The target was the YkgJ family cysteine cluster protein from Aquabacterium lacunae.

Target sequence: MHTLISTGMTPMQPTASIDQIATQEFKVAFPELQAQPVQQAQLRFFKRLDDAVADALSRTSVACQAGCDHCCHYVIRATGAELLMIRQHLLDHFPASRIKEVIDRAKANVQAGKGLSNEQLTAINLACPFLSAGQCTIYPVRPANCRGYHSTDAQQCRDTFERPQDVLPRKVARAVEDAAGGVLGGYLDAQKRAGLDTREYELSSALVEAMASPQLAQRLKAGKKTLQKARVMAGGA

Starting minibinder sequence: GLEELLDEILDLLGRVRAIRRWTSFDQRDGVALLRGTRANEQISDRDKREIEALMNAAYDADSDDEMDRKIDELEALIRRIQR

Structure prediction before any mutation:
Amino acid sequence: MHTLISTGMTPMQPTASIDQIATQEFKVAFPELQAQPVQQAQLRFFKRLDDAVADALSRTSVACQAGCDHCCHYVIRATGAELLMIRQHLLDHFPASRIKEVIDRAKANVQAGKGLSNEQLTAINLACPFLSAGQCTIYPVRPANCRGYHSTDAQQCRDTFERPQDVLPRKVARAVEDAAGGVLGGYLDAQKRAGLDTREYELSSALVEAMASPQLAQRLKAGKKTLQKARVMAGGA
Amino acid sequence: GLEELLDEILDLLGRVRAIRRWTSFDQRDGVALLRGTRANEQISDRDKREIEALMNAAYDADSDDEMDRKIDELEALIRRIQR
Repeated sequence: MHTLISTGMTPMQPTASIDQIATQEFKVAFPELQAQPVQQAQLRFFKRLDDAVADALSRTSVACQAGCDHCCHYVIRATGAELLMIRQHLLDHFPASRIKEVIDRAKANVQAGKGLSNEQLTAINLACPFLSAGQCTIYPVRPANCRGYHSTDAQQCRDTFERPQDVLPRKVARAVEDAAGGVLGGYLDAQKRAGLDTREYELSSALVEAMASPQLAQRLKAGKKTLQKARVMAGGA
Repeated sequence: GLEELLDEILDLLGRVRAIRRWTSFDQRDGVALLRGTRANEQISDRDKREIEALMNAAYDADSDDEMDRKIDELEALIRRIQR
């Protein structure tokens, strides 16, 4: 039983705050990170994140449907731990020709975004290298930031895709975003306390480097930049 | 309108403070809100520049303490405009 569940036996406390959610995730994730390989802890975190999102979705109306891929054209961030898992997934499940295609798409995205500010990157579409026929080809190991986005307005979503330069305000399920953000925040705090690299990298530049680099796990665990040339989007210094 | 814009900025800052990190989508929301701020004719040019400077400083902060300080400054500015 969760500490929040135990203390929440009083009436009319149906949802935890972001801070309460993050605290609960930290308490579970930190011992896991101490006791097992980072990849196993990451999978357990993904399960908790997905469960929290599903729970929030059970109480919320959303517009997202299977086959919709508009948000797979936004700038995507991934941590070093996520890149380590993606690399392993590709090596385990993709033939060399598909890996080359994915890397070539990632390189094209790096070139298209070269020299752009974060605002300019937000204002263009860059198809995720893992997007194929409206589907994520790495769905089981997709980054945490790809698990919590759920639009409440399909037309707004289409308008954003058709006119990315307008940078239209998102219409999203706040309860879902709060649940996802809380779990993600608590997990990243646990990783930071465990001495791991918690930087978020731009996905395409990170993927190109990760597939060419053998020392990811060692740098991640040492709290060093997992990816030394990739564009850091958050958590630097 | 103005009140909705300012309330949305405060809501974003609350989420970023609680998570202690700008998610990909919080960053996108920040860009959208700055563009809405630039377009709003009820906000002075000085306040527009200060809002943008503080938002960018919070995003680029090197530590949680610096980020919180910039968020505090921006929230105070937003509340002054709401008066």

All structures were predicted, and every verdict on binding was computed from their interfaces rather than measured.

I19T, Q27L and R35S left the binder's predicted hold on the target much looser than in the starting design. In binder helix 1, the smaller T19 still met target G181 but lost I18. In helix 2, leucine could not replace the hydrogen bond from Q27 to target R77, and S35 gave up the arginine's contacts, including a salt bridge to target E119. The pose also shifted, and no single loss could be blamed.

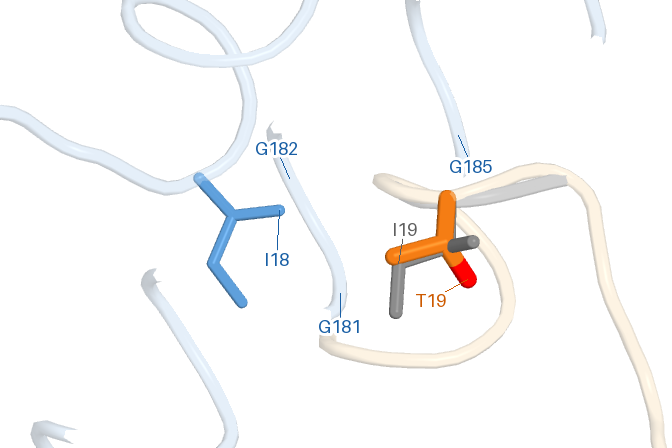
I19T near target I18 and G181, with the old side chain gray, the new one orange and target residues blue. Only one of the repeated predictions is pictured each time, with dashes for its possible hydrogen bonds; the discussion ignores those that don't recur across predictions.

The modelled interaction between the target and the F25G, R28H variant benefited. Both original helix 2 side chains had leaned on target Y74 and R170. Now the G25 backbone hydrogen-bonded to target R170, while H28 lay against target T122, V167 and R170 and bonded to the L168 backbone. Trading bulk for polar contacts may have suited this target loop, though the mutations were not tested separately. This became the running best.

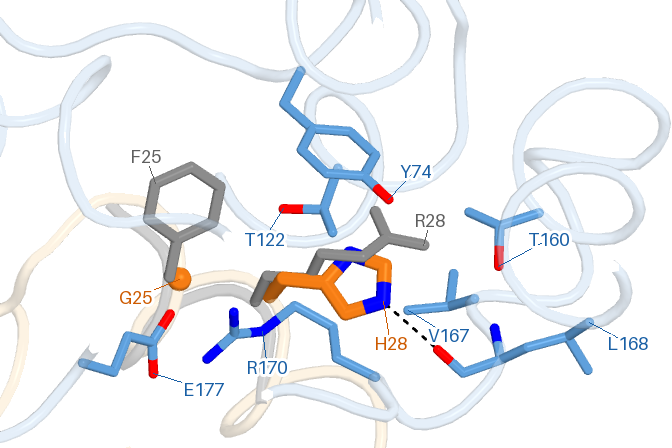
R28H and F25G with target Y74, T122, V167, L168 and R170.

Predicted binding after R15H and R38K was much weaker. Binder R15 had rested against target I18 and R174 despite the nearby positive charge, and histidine exchanged that packing for a hydrogen bond to target D178. K38 kept its charge but lost the salt bridge to target E119, suggesting that arginine's reach mattered.

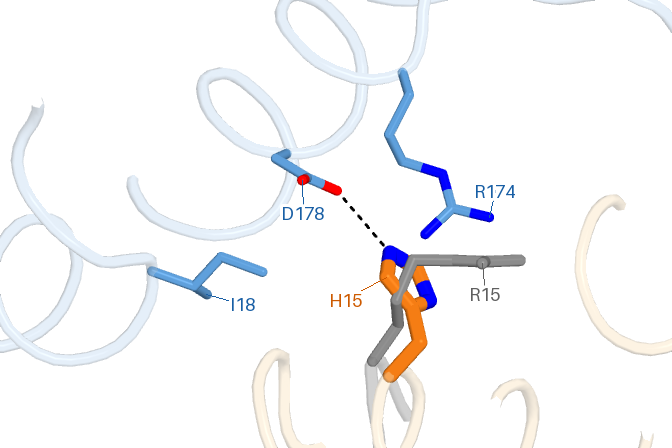
R15H with target I18, R174 and D178.

With R35N and Y59S, the complex was expected to form about as readily as with the running best. N35 exchanged the arginine's contacts, including the bridge to target E119, for a hydrogen bond to the target's D166 backbone. In helix 3, S59 lost the tyrosine's bonds to target R77, N118 and G235, but binder D60 picked up N118, perhaps compensating. The variant was set aside.

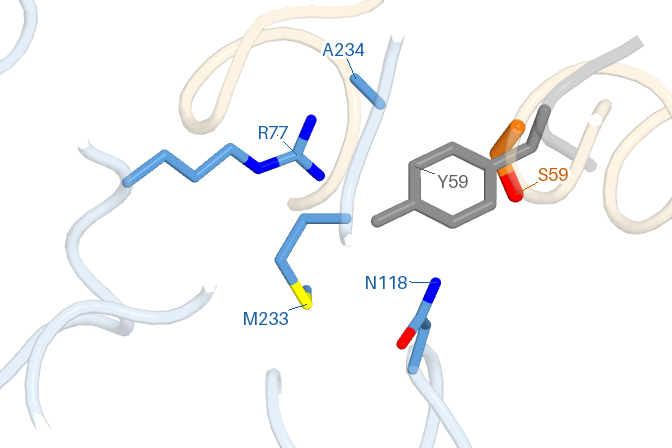
Y59S with target R77, N118, M233 and A234.

The computed effect of S24N, D60E and I78L on binding was negative. Binder S24 had hydrogen-bonded to target N145 and the R77 backbone, whereas asparagine merely rested against N145. Neither E60 nor L78 made steady contact with the target. The lost bonds were the most visible cost, though indirect effects of the other mutations could not be excluded.

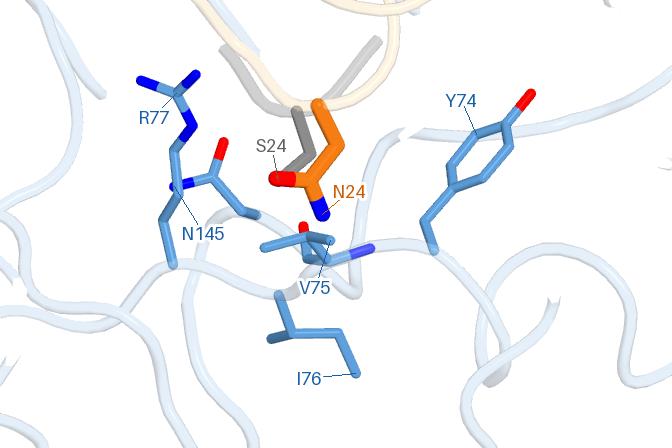
S24N with target R77 and N145.

D29S, Y59K and D60E left the modelled hold far looser than that of the running best. The binder could no longer be placed reliably, so there were no new contacts to read. Serine removed the charge that had paired with target R170, and lysine put a positive charge where tyrosine had bonded to target R77. Either could plausibly have unsettled binding to this arginine-rich surface.

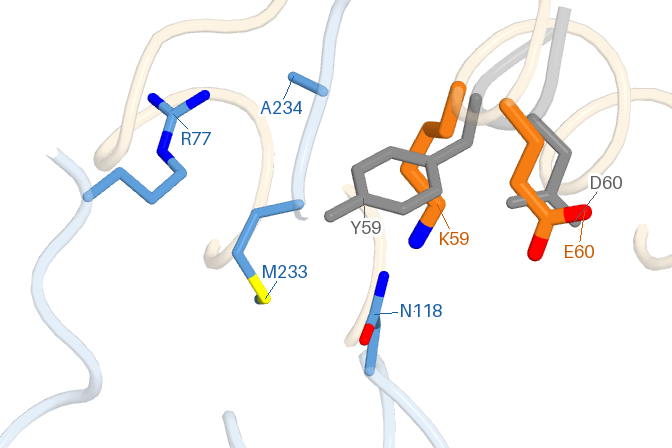
Y59K and D60E with target R77, N118, M233 and A234.

The predicted interaction between the target and the G25S, H28E variant suffered badly. S25 lost glycine's backbone bond to target R170. E28 formed a salt bridge with that arginine but gave up histidine's contacts with target T122, V167 and L168, and binder D29 lost its own bridge to R170. The new carboxylate seemed to have displaced an existing partner while sacrificing the fit against the loop.

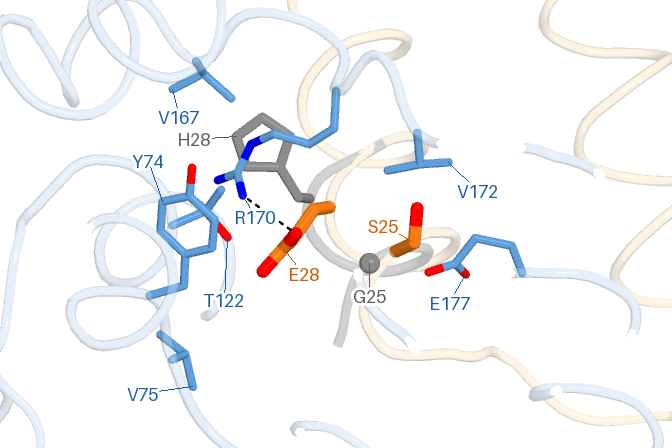
H28E and G25S with target T122, V167, R170, V172 and E177.

Computed binding after Q27K, D29G and D64E was much weaker. K27 lost glutamine's hydrogen bond to target N118, G29 lost the bridge to target R170, and E64 only grazed target K192, with which aspartate had paired. Another glycine may also have made helix 2 less stable. Each mutation removed a polar contact, so the damage could not be apportioned.

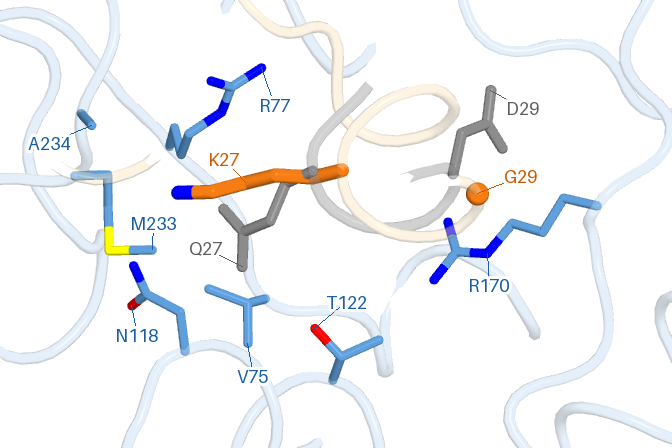
Q27K and D29G with target N118, R170 and M233.

When the binder carried R20H, S24F and G25W, its complex was predicted to form about as readily as before. H20 lost a salt bridge to target D189. F24 settled against target Y74 and N145, and W25 spread across target G148, Y149, R170 and E177. This region evidently had room for large rings, whose packing may have offset the hydrogen bonds they replaced. The running best stayed unchanged.

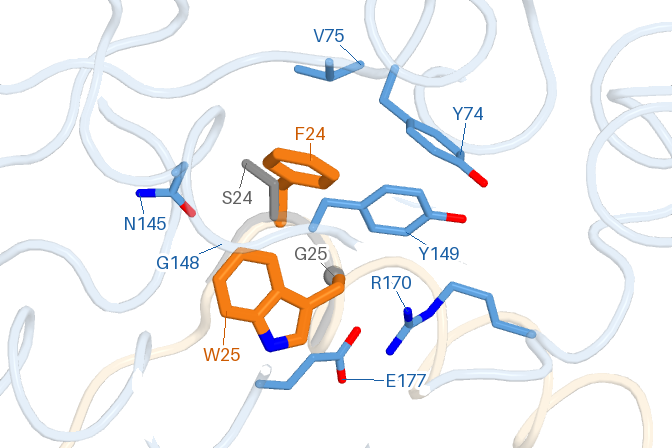
S24F and G25W with target Y74, N145, Y149, R170 and E177.

The predicted effect of G25Y and D60H on binding was negative. Y25 returned to the original phenylalanine's contacts with target Y74, Y149 and R170, giving up the backbone bond, while H60 met target N118 and bonded to E119. The pose shifted, however, and binder W22 and S24 lost their backbone bonds to target R77 and N145, respectively. Since tryptophan had been tolerated at position 25, the shift seemed a better explanation than size alone.

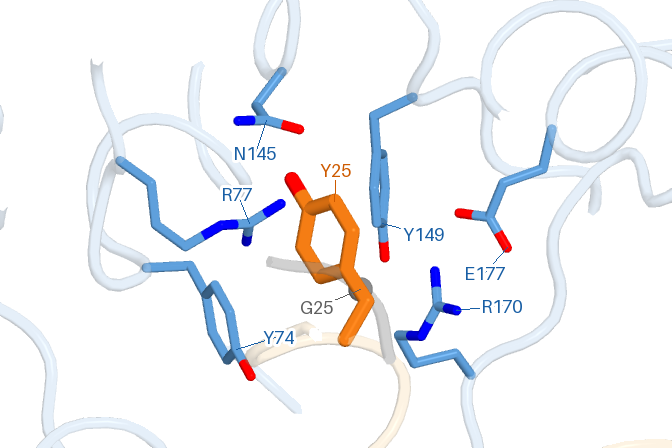
G25Y with target Y74, Y149 and R170.

R20G, N40D and D60E tightened the binder's predicted hold relative to the running best. None of the new residues touched the target steadily, and G20 gave up the bridge to target D189, so their own contacts did not explain the gain. Neighbouring binder R21 gained a bond to the target's T198 backbone and contact with G235, perhaps because glycine let the binder's loop settle differently. All three mutations were carried forward.

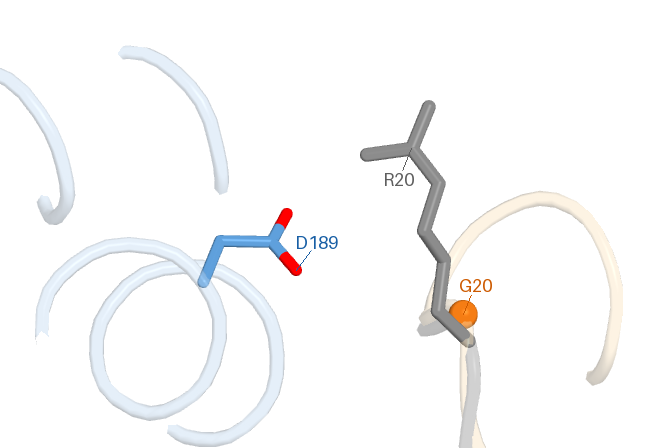
R20G with target D189.

The computed interaction with the target benefited in the T23S, R35N, Y59S variant. S23, like threonine, only brushed target R77. N35 again traded the bridge to target E119 for a bond to the D166 backbone, and S59 now bonded to target N118 through both backbone and side chain. Binder S24 and Q27 gained bonds to target R77 and T122, respectively. R35N and Y59S had been neutral together earlier, so the difference presumably lay in T23S or the intervening mutations. This became the running best.

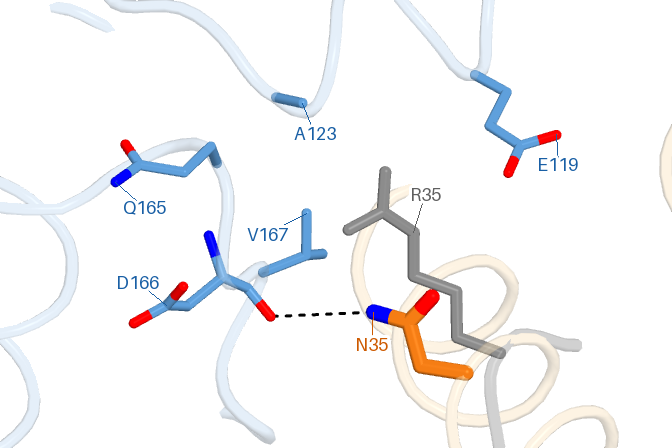
R35N with target E119, Q165, D166 and V167.

Modelled binding after S24N and R83Q was about the same. N24 kept a hydrogen bond to target R77 and replaced serine's bond to target N145 with one to the V75 backbone, apparently an even exchange. Binder position 83 had no steady target contact before or after. Neither mutation was retained.

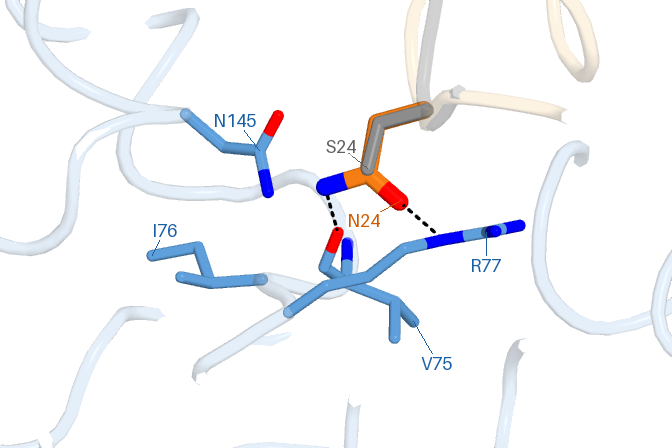
S24N with target V75, R77 and N145.

With S24N, G36Q and D62E, the complex was expected to form about as readily as with the running best. N24 repeated its bonds to target V75 and R77, and Q36 scarcely reached target P169. E62 paired its backbone with those of target G235 and G236, but these lay in a probably flexible tail, and binder N35 lost its bond to target D166. The running best stood.

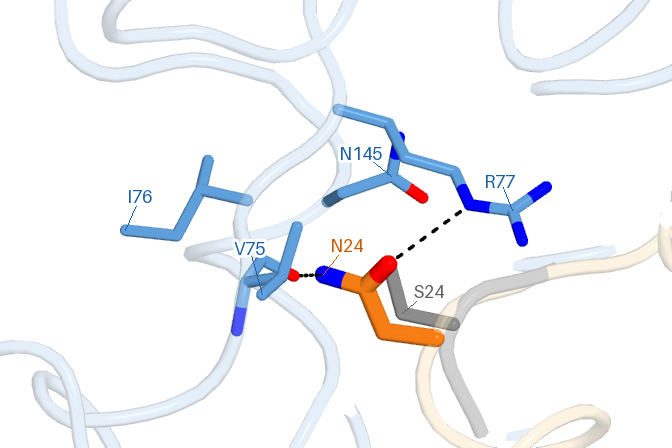
S24N with target V75, I76, R77 and N145.

The modelled effect of S24N and D26L on binding was negative. N24 again bonded to target V75 and R77. D26 had made no steady contact, and leucine only skimmed target R170, while binder Q27 lost its bond to target T122. Because S24N had twice been tolerated in this background, suspicion fell on D26L, which put a hydrophobic group in place of an acid near a positive patch.

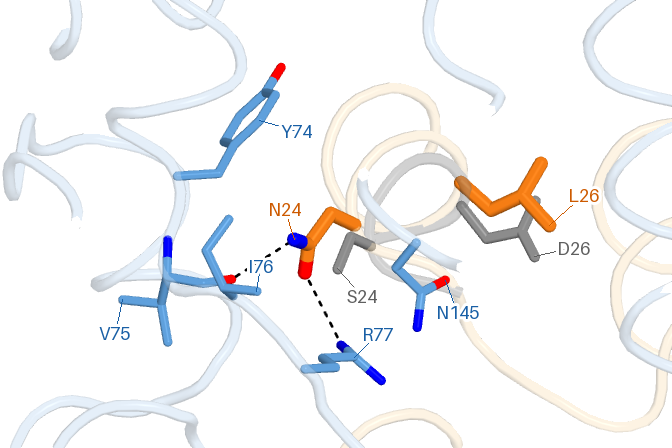
S24N and D26L with target Y74, V75, R77 and N145.

D29E and S59N left the predicted hold much looser than that of the running best. The longer E29 paired with target R174 instead of R170. N59 kept the backbone bond to target N118 but turned its side-chain bond to R77, and binder N35 lost target D166. Losing the R170 bridge was a plausible cause, which would mean that the acid's length mattered as well as its charge.

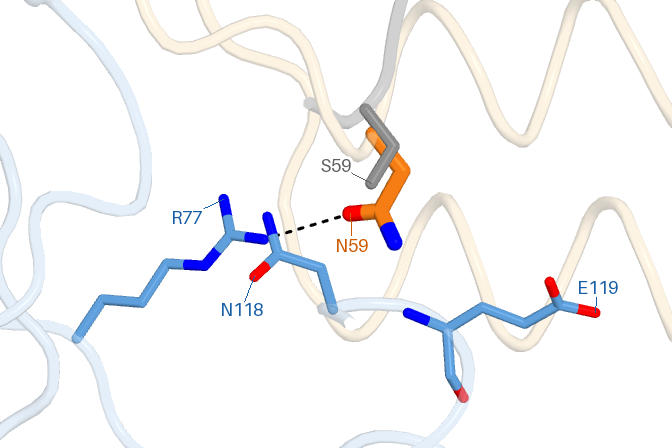
S59N with target R77, N118 and E119.

The predicted interaction between the target and the Q27N, D29Y, R38N variant suffered severely. No dependable pose emerged, leaving only the old contacts to interpret. The mutations shortened the glutamine that had reached target N118 and T122 and removed the charges paired with target R170 and E119, probably stripping helix 2 of much of its anchoring.

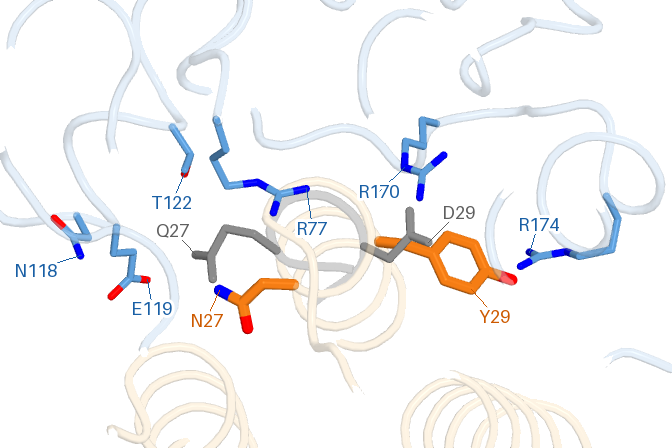
Q27N and D29Y with target N118, T122 and R170.

The best design overall was the T23S, R35N, Y59S variant, which also carried F25G, R28H, R20G, N40D and D60E. It was predicted to bind far better than the start, with a confidently modelled interface.

Final sequence: GLEELLDEILDLLGRVRAIGRWSSGDQHDGVALLNGTRADEQISDRDKREIEALMNAASEADSDDEMDRKIDELEALIRRIQR

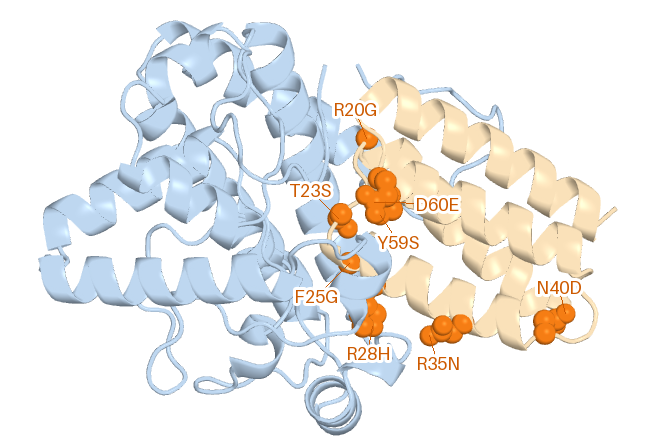
The final complex, with the target pale blue, the binder pale orange and side chains that differ from the start as orange spheres.

The predictions favored a binder whose helix 2 met both the target's D166–R170 loop and its N118–T122 helical stretch. That meant aspartate at binder position 29 for target R170, histidine at 28 against the loop, glutamine at 27 reaching target N118 and T122, and arginine at 38 for target E119. Every variant that replaced one of these fared far worse, although none was replaced alone. Binder R21, paired with target E200, the W22 backbone, bonded to target R77, and the small hydrophobic A18, V31 and A32 also supported the interface, but were never mutated.

Around that core, the predictions favored glycine at binder positions 20 and 25 and small polar side chains at 35 and 59, in the combinations tried, while positions 24 and 25 could accept larger residues in some settings. They argued against lengthening or removing the acid at 29, adding a rival acid at 28, placing leucine at 26, and putting lysine at 27 or 59 near target R77. New contacts were generally a poor bargain when the pose shifted or the salt bridge from binder D29 to target R170 was lost.